A nanobody against an Arthrobacter HPt domain

The nanobody covers a mostly helical surface of an HPt domain-containing protein from Arthrobacter, where exposed hydrophobic side chains lie among serines, threonines and charged residues.

Target sequence: MCGRPIDGQEGGSNMPKVAPLVSLEALRRLAAELEDEETCRTFVGSFIGTWDERQARLRQAIQASDAKAAMDVVLSVKVSSAMAGAGRLSQLAGNLQVMLLRLGEDIRTSCTMDLFEEIRACGCATMVQLQADYLEPQTGDRGI

Starting nanobody: EVQLVESGGGLVQAGGSLRLSCVASGITFINGARAWYRQPPGNERDWVATILGGHAMYADSVKGRFTVSRDNAKNTLYLQMNSLEPEDTATYYCWDIDRAIWGQGTLVTVSS

In silico complex, binder last:
Amino acid sequence: MCGRPIDGQEGGSNMPKVAPLVSLEALRRLAAELEDEETCRTFVGSFIGTWDERQARLRQAIQASDAKAAMDVVLSVKVSSAMAGAGRLSQLAGNLQVMLLRLGEDIRTSCTMDLFEEIRACGCATMVQLQADYLEPQTGDRGI
Amino acid sequence: EVQLVESGGGLVQAGGSLRLSCVASGITFINGARAWYRQPPGNERDWVATILGGHAMYADSVKGRFTVSRDNAKNTLYLQMNSLEPEDTATYYCWDIDRAIWGQGTLVTVSS
């Protein structure tokens, strides 16, 4: 079986704490470091806007057993999620990175697909929350 | 389609300098974070530097020796590498973080 339980049995009280879905405090720190709120907002917009393509590419890479392509996307998700305050998504991507490194070239497994589905669901929830809590209502006022 | 093309790699003696370029083509926008990574022979890719907006961050091992800059009008990312050491030998990759697009890499070999 995979190195992690599928249904949430996580080995009792010794498990690391689950990272939050979105940290607005992390985004405030990024904006302060940049001294540029608009750059931070543009980055978050790009992070959201590229998600569907990235998750589709990751699925395709795993289904084709293309370890290099999968690693490329996993690293992108891990790093950009950490920058965007999406710690849970970043943690899940890091878990997949470790799994891919262990598996080498034959990465099409049920464990890999299960973790991909966790990443997909978490990513979708993350993007909704970033849109609602960080970008709106300013984004919502622009279109018809 | 978006492509990233690195150039400027080569063989250089320790203490020398190189400037790497990464030109993006086919991009409909140039927003987001860009980075340089390097992969020493037989090792994983290591982070070198990231630039977002006008701000750059560096790995401790290259601080003070490497400088990242961006020319948005030319869609180009630069890495100026000074005081090169044999441990800097690696293939250097330009990365569009949000789109998960890597360049093909440019080899830097630093001889002692």

Numbering runs sequentially along each chain, without an antibody scheme, and all mutations are in the binder. At the start, its CDR1 and CDR2 lie against the target's Leu34, Thr39, Thr42 and Phe43, while CDR3 reaches from target Ser46 and Arg57 to Leu75, Val79 and Ser80. The structures and binding outcomes are all computational predictions and have not been measured. Each variant is built on the best design so far and compared with it.

The first variant is Leu52→Arg/Arg99→Pro. Leu52, in CDR2, rests on target Leu34, Thr39 and Phe43, and the backbone of Arg99, in CDR3, hydrogen-bonds to target Arg57. The calculation strongly disfavors the pair and finds no reliable binding position. A charge in a hydrophobic patch or a proline constraining the loop could each be responsible.

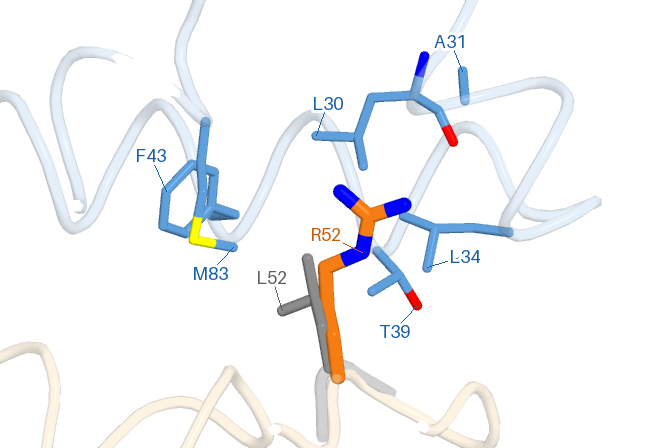
Leu52→Arg, overlaid on the earlier pose near target Leu34, Thr39 and Phe43, with the old side chain gray, the new one orange and target residues blue. Dashes in these pictures mark polar contacts in a single prediction; some don't hold up in repeat predictions, and the text doesn't count them.

In Gly53→Leu/Ile101→Phe, both original residues are marginal: Gly53 grazes target Thr39, and Ile101 grazes target Arg57. Computed binding goes down sharply. Leu53 now leans on Thr39, while Phe101 only skims target Glu53 and Arg57. These contacts do not explain the loss.

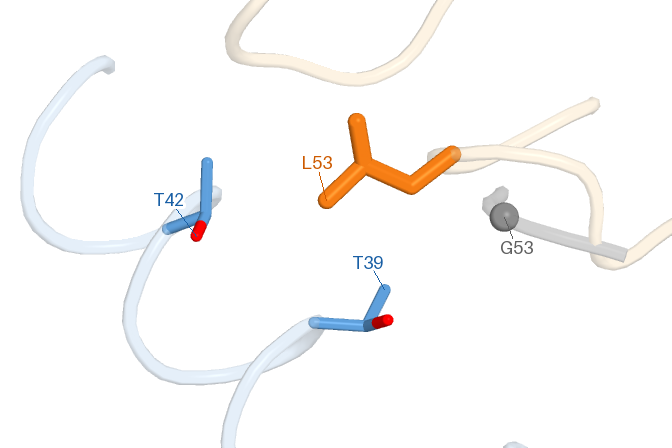
Gly53→Leu beside target Thr39 and Thr42.

Phe29→Trp/Ile97→Thr pairs a CDR1 residue that has no steady contact with a CDR3 residue that sits on target Val79 and Ser80 and hydrogen-bonds through its backbone to target Ser76. This is a much poorer predicted binder, with an uncertain placement. Threonine offers Val79 less hydrophobic surface, though the tryptophan may contribute too.

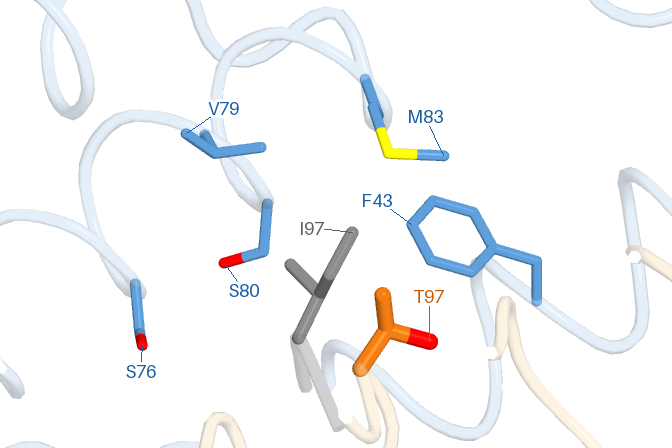
Ile97→Thr with target Ser76, Val79 and Ser80.

Ile97→Leu changes the same residue alone, moving the branch point of the side chain that lies on target Val79 and Ser80. It is far less likely to bind, by the model. Leucine keeps the old contacts and even reaches target Phe43, so lost contacts are not the explanation. Perhaps isoleucine's branching next to the backbone suits the shape of this site.

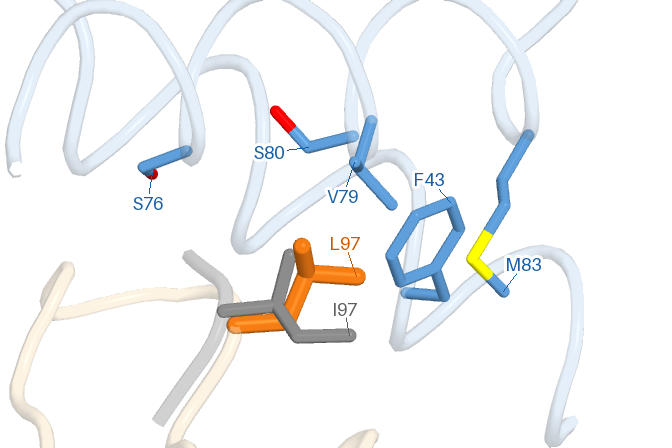
Ile97→Leu with target Phe43, Val79 and Ser80.

Gly53→Tyr puts a ring where the binder only brushes target Thr39. The mutation is predicted to diminish binding greatly, and the model cannot settle on a pose. Taken with the leucine variant, this suggests that CDR2 has little room here or needs glycine's backbone freedom.

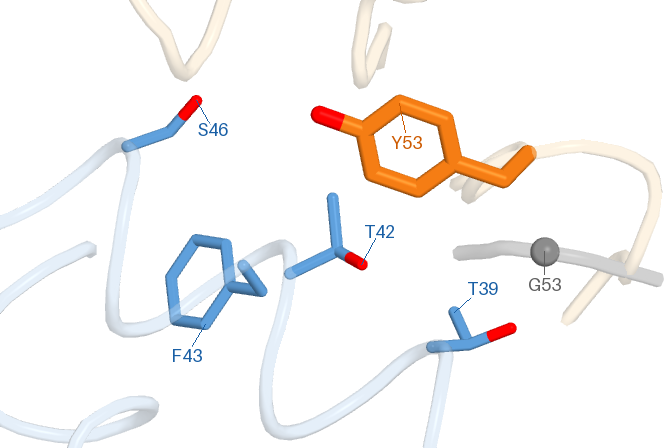
Gly53→Tyr near target Thr39, Thr42 and Phe43.

Leu52→Val/Met57→Tyr shortens the side chain on target Leu34, Thr39 and Phe43 and replaces a CDR2 methionine that just reaches target Glu33. Computed binding falls steeply, leaving no dependable complex. Valine may be too short to fill the patch, but its effect cannot be separated from the tyrosine's.

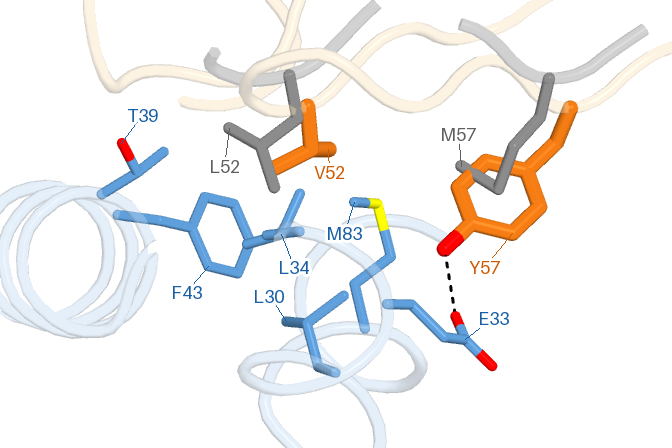
Leu52→Val/Met57→Tyr with target Glu33, Leu34 and Phe43.

Met57→Arg/Asp98→Tyr again replaces the methionine near target Glu33, along with a CDR3 aspartate that hydrogen-bonds to target Ser46 and, through its backbone, to target Thr50 and Arg54. The calculation favors the pair, which becomes the best design so far. Binder Arg57 forms a salt bridge with Glu33. Tyr98 spreads over target Phe43, Ser46, Phe47, Arg54 and Ser80 and hydrogen-bonds to the Phe43 backbone.

Elsewhere, binder Tyr37 meets target Leu75, binder Leu52 reaches target Met83, and binder Trp102 hydrogen-bonds to target Asp72, while binder His55 loses its bond to the backbone of target Leu34. Both the charge pairing and the covering of aromatic surface plausibly help.

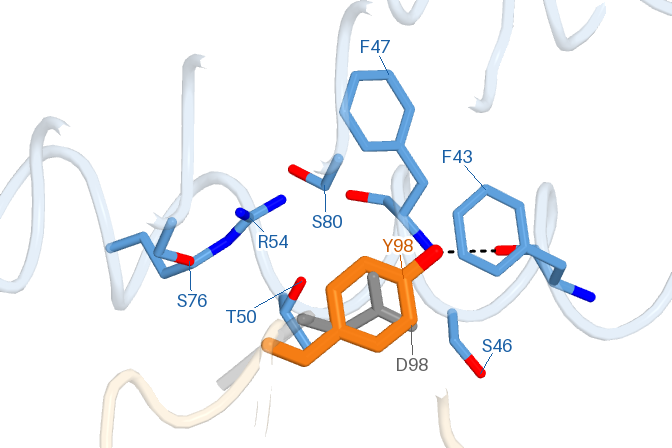
Asp98→Tyr among target Phe43, Ser46, Phe47 and Arg54.

Leu52→Tyr/Arg57→Asn alters the leucine now lying on target Leu30, Leu34, Phe43 and Met83, and the arginine paired with target Glu33. The result is a far poorer predicted binder. Tyr52 loses Leu34, and Asn57 makes no lasting contact. Both a worse fit and the missing salt bridge could account for the drop.

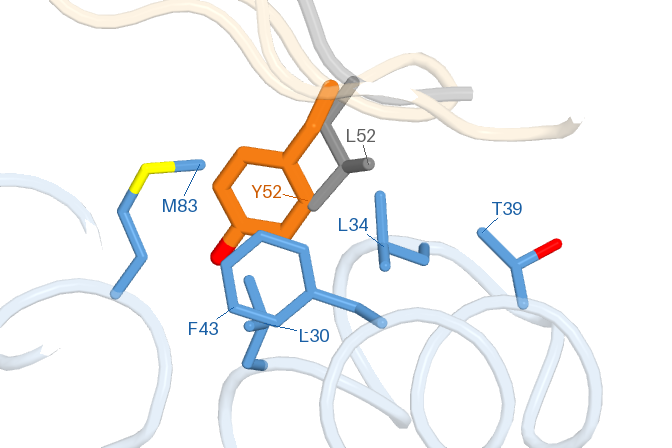
Leu52→Tyr with target Leu30, Leu34, Phe43 and Met83.

His55→Leu changes a CDR2 residue that lies against target Glu33. It is predicted to boost binding and is carried forward. Leu55 touches both Glu33 and target Leu34, and binder Ala33 gains a contact with target Met83. Since the histidine had already lost its hydrogen bond, a nonpolar side chain probably makes better use of this edge of the hydrophobic patch.

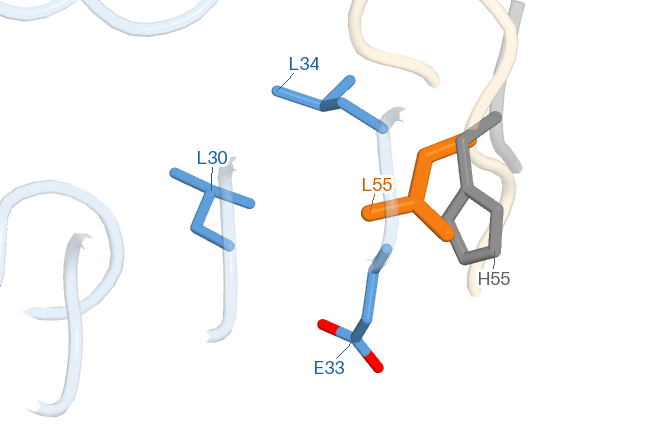
His55→Leu beside target Leu30, Glu33 and Leu34.

Leu55→Val/Tyr98→Arg trims that leucine on target Glu33 and Leu34 and replaces the ring covering target Phe43, Phe47 and their neighbors. Computed binding drops a long way. Val55 keeps the same partners, but Arg98 retains only target Ser46, and binder Asn31 leaves target Thr42. Uncovering the phenylalanines seems the likelier cause, although neither mutation is tested alone.

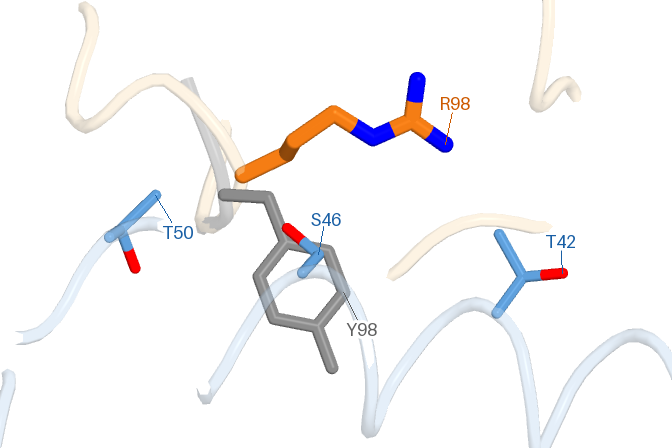
Tyr98→Arg near target Thr42, Ser46 and Thr50, with the old binder overlaid on the new pose.

Ala100→Val enlarges a CDR3 residue in light contact with target Arg57, Asp72, Val73 and Ser76. The calculation heavily disfavors it. Valine presses on target Arg54, Asp72 and Val73, while binder Tyr98 loses a hydrogen bond it had made to the backbone of target Phe47. The added bulk may nudge the loop out of place.

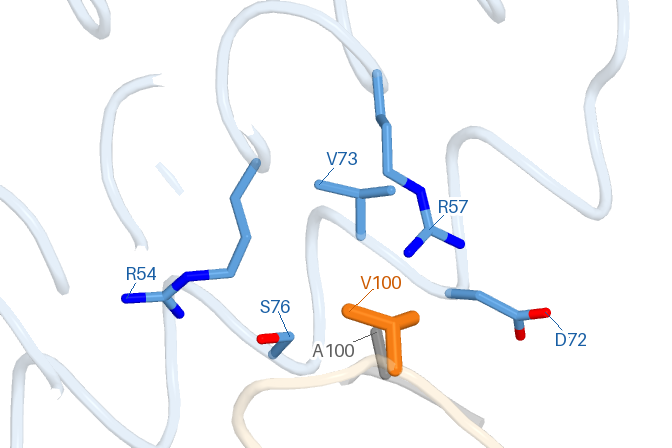
Ala100→Val among target Arg54, Asp72 and Val73.

Leu52→Arg/Arg57→Lys puts a charge in place of the leucine on target Phe43, Met83 and the surrounding patch, and swaps the binder's partner for target Glu33. The variant is much less likely to bind, by the model, and has no trustworthy pose. Lysine could in principle still pair with Glu33, so suspicion falls mainly on the arginine at 52.

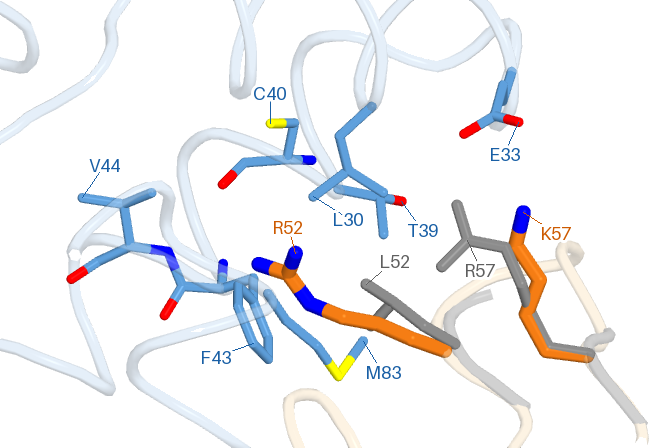
Leu52→Arg/Arg57→Lys, overlaid on the earlier pose near target Glu33, Phe43 and Met83.

Tyr98→Leu/Arg99→Glu replaces the broadly contacting tyrosine over target Phe43 and Phe47, and reverses the charge of the residue whose backbone binds target Arg57. Computed binding goes up, making this the best design so far. Leu98 holds target Phe43, Ser46 and Phe47 without the tyrosine's hydrogen bonds, and Glu99 keeps the backbone bond. In CDR1, Phe29 settles onto target Thr42 and Phe43, while Asn31 trades its contact with Thr42 for a hydrogen bond to target Thr39.

Hydrophobic cover may be what matters at 98, and glutamate may sit more comfortably near the target's arginines, though no salt bridge appears. The credit cannot be divided between them.

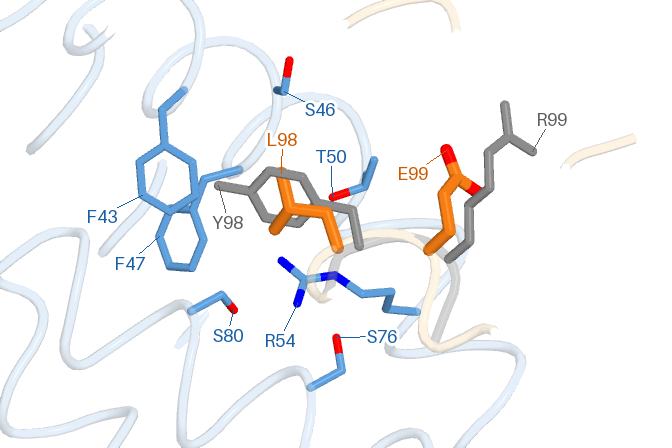
Tyr98→Leu/Arg99→Glu with target Phe43, Ser46, Phe47 and Arg54.

Gly54→Lys adds a long, charged side chain where CDR2 skims target Leu34. Predicted binding is essentially unchanged, and the glycine is retained. The lysine finds no steady partner and presumably points into solvent.

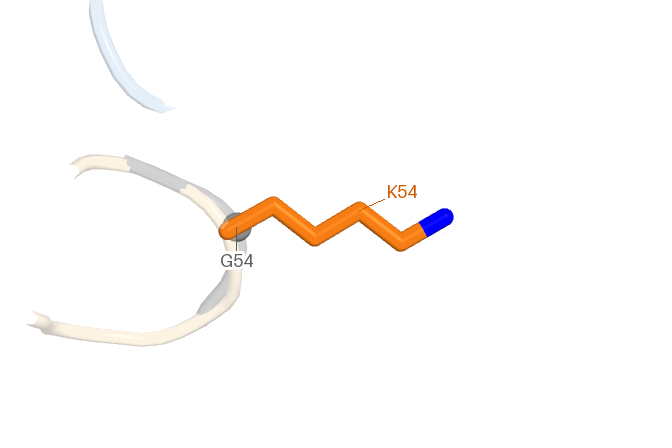
Gly54→Lys, with no target residue near enough to be drawn.

Leu52→Gln/Leu98→Lys makes polar both the leucine on target Leu30, Leu34 and Met83 and the leucine on target Phe47, which share target Phe43. The pair is predicted to diminish binding severely, and no convincing complex emerges. The likely cost is the loss of nonpolar cover around Phe43.

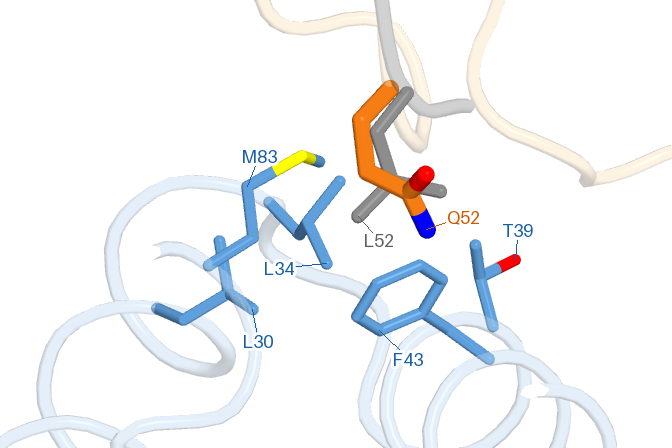
Leu52→Gln, overlaid on the earlier pose near target Leu34, Phe43 and Met83.

Asn31→Tyr/Leu52→Ile replaces the asparagine bonded to target Thr39 and reshapes the leucine spanning target Leu30 to Met83. This is a poorer predicted binder. Tyr31 merely grazes target Phe43, Ile52 holds only Phe43 and Met83, and binder Phe29 comes away from the target. The lost hydrogen bond and isoleucine's narrower coverage may both matter.

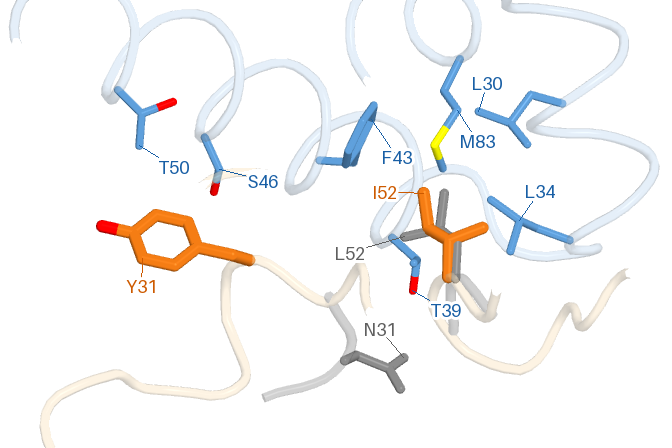
Asn31→Tyr/Leu52→Ile with target Thr39, Phe43 and Met83.

Leu52→Phe, alone, offers a ring to the leucine's partners, target Leu30, Leu34, Thr39, Phe43 and Met83. Computed binding goes down. Phenylalanine reaches all of them, but binder Phe29 loses Phe43. Hydrophobicity is apparently not enough, and the larger ring may disturb the neighboring fit.

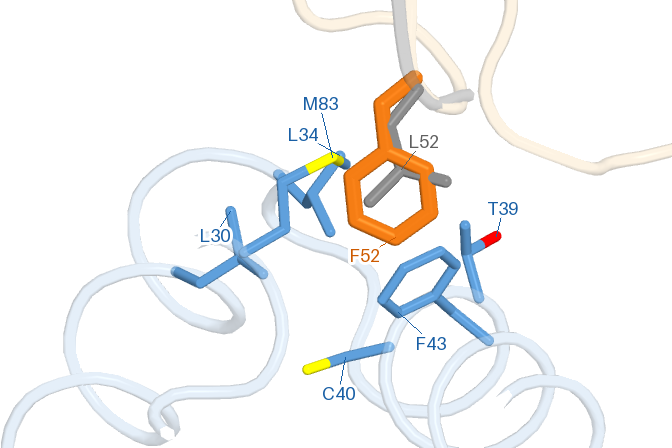
Leu52→Phe among target Leu30, Leu34, Phe43 and Met83.

Asn31→Tyr/Ala100→Asp changes the asparagine bonded to target Thr39 and the alanine whose backbone now binds target Arg57. The calculation disfavors it. Tyr31 rests on Thr39 without the hydrogen bond. Asp100 touches target Ser76 and forms a salt bridge with Arg57, but binder Glu99 loses its backbone bond to that arginine, binder Trp102 its bond to target Asp72, and binder Phe29 its contact with target Phe43. The new ion pair seems not to repay those losses.

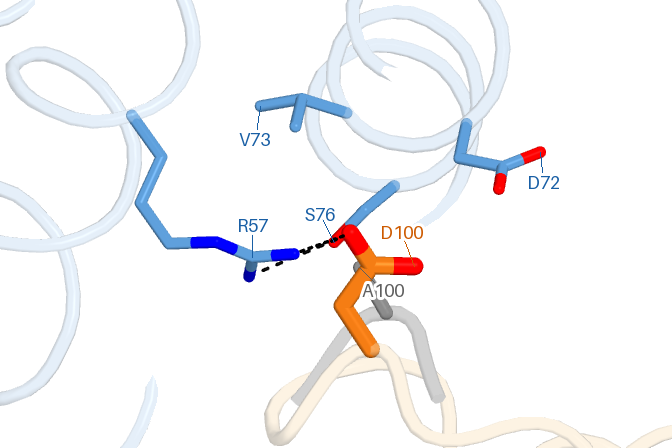
Ala100→Asp with target Arg57, Asp72 and Ser76.

The best design overall carries His55→Leu/Met57→Arg/Asp98→Leu/Arg99→Glu. It is a far better predicted binder than the starting nanobody, and its interface is modelled with confidence.

Final nanobody: EVQLVESGGGLVQAGGSLRLSCVASGITFINGARAWYRQPPGNERDWVATILGGLARYADSVKGRFTVSRDNAKNTLYLQMNSLEPEDTATYYCWDILEAIWGQGTLVTVSS

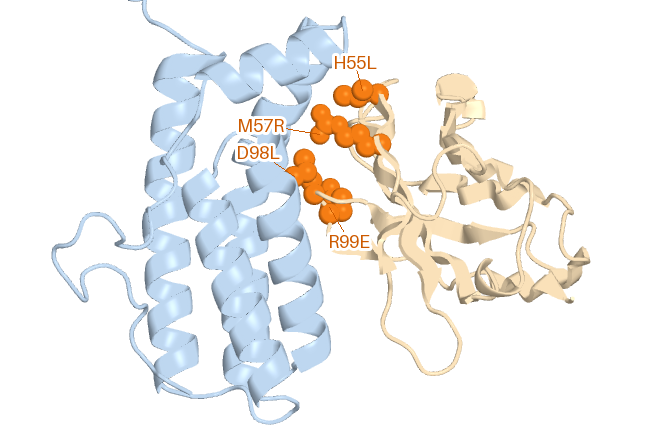
The whole final complex, with the target pale blue, the binder pale orange and side chains that differ from the start as orange spheres.

The predictions favor closely fitted hydrophobic cover around the target's Phe43. On the binder, that means leucine at 52 against target Leu30, Leu34 and Met83, leucine at 55 beside Leu34, and leucine or tyrosine at 98 over Phe43 and target Phe47. Binder Ile97 and Trp95 cover target Val79, with Phe29 and Ala33 adding contacts on Phe43. Around this core, the favored design pairs binder Arg57 with target Glu33, binder Asn31 with target Thr39, and binder Trp102 with target Asp72, while the backbones of binder Glu99 and Ala100 hold target Arg57.

The calculations argue against polar or charged replacements at binder position 52, positive charge at 98, and added bulk at Gly53 or Ala100, whereas position 54 tolerates lysine. Even conservative swaps at 52 and 97 lower predicted binding, so shape appears to matter as much as chemistry, and an added contact does not ensure a better design.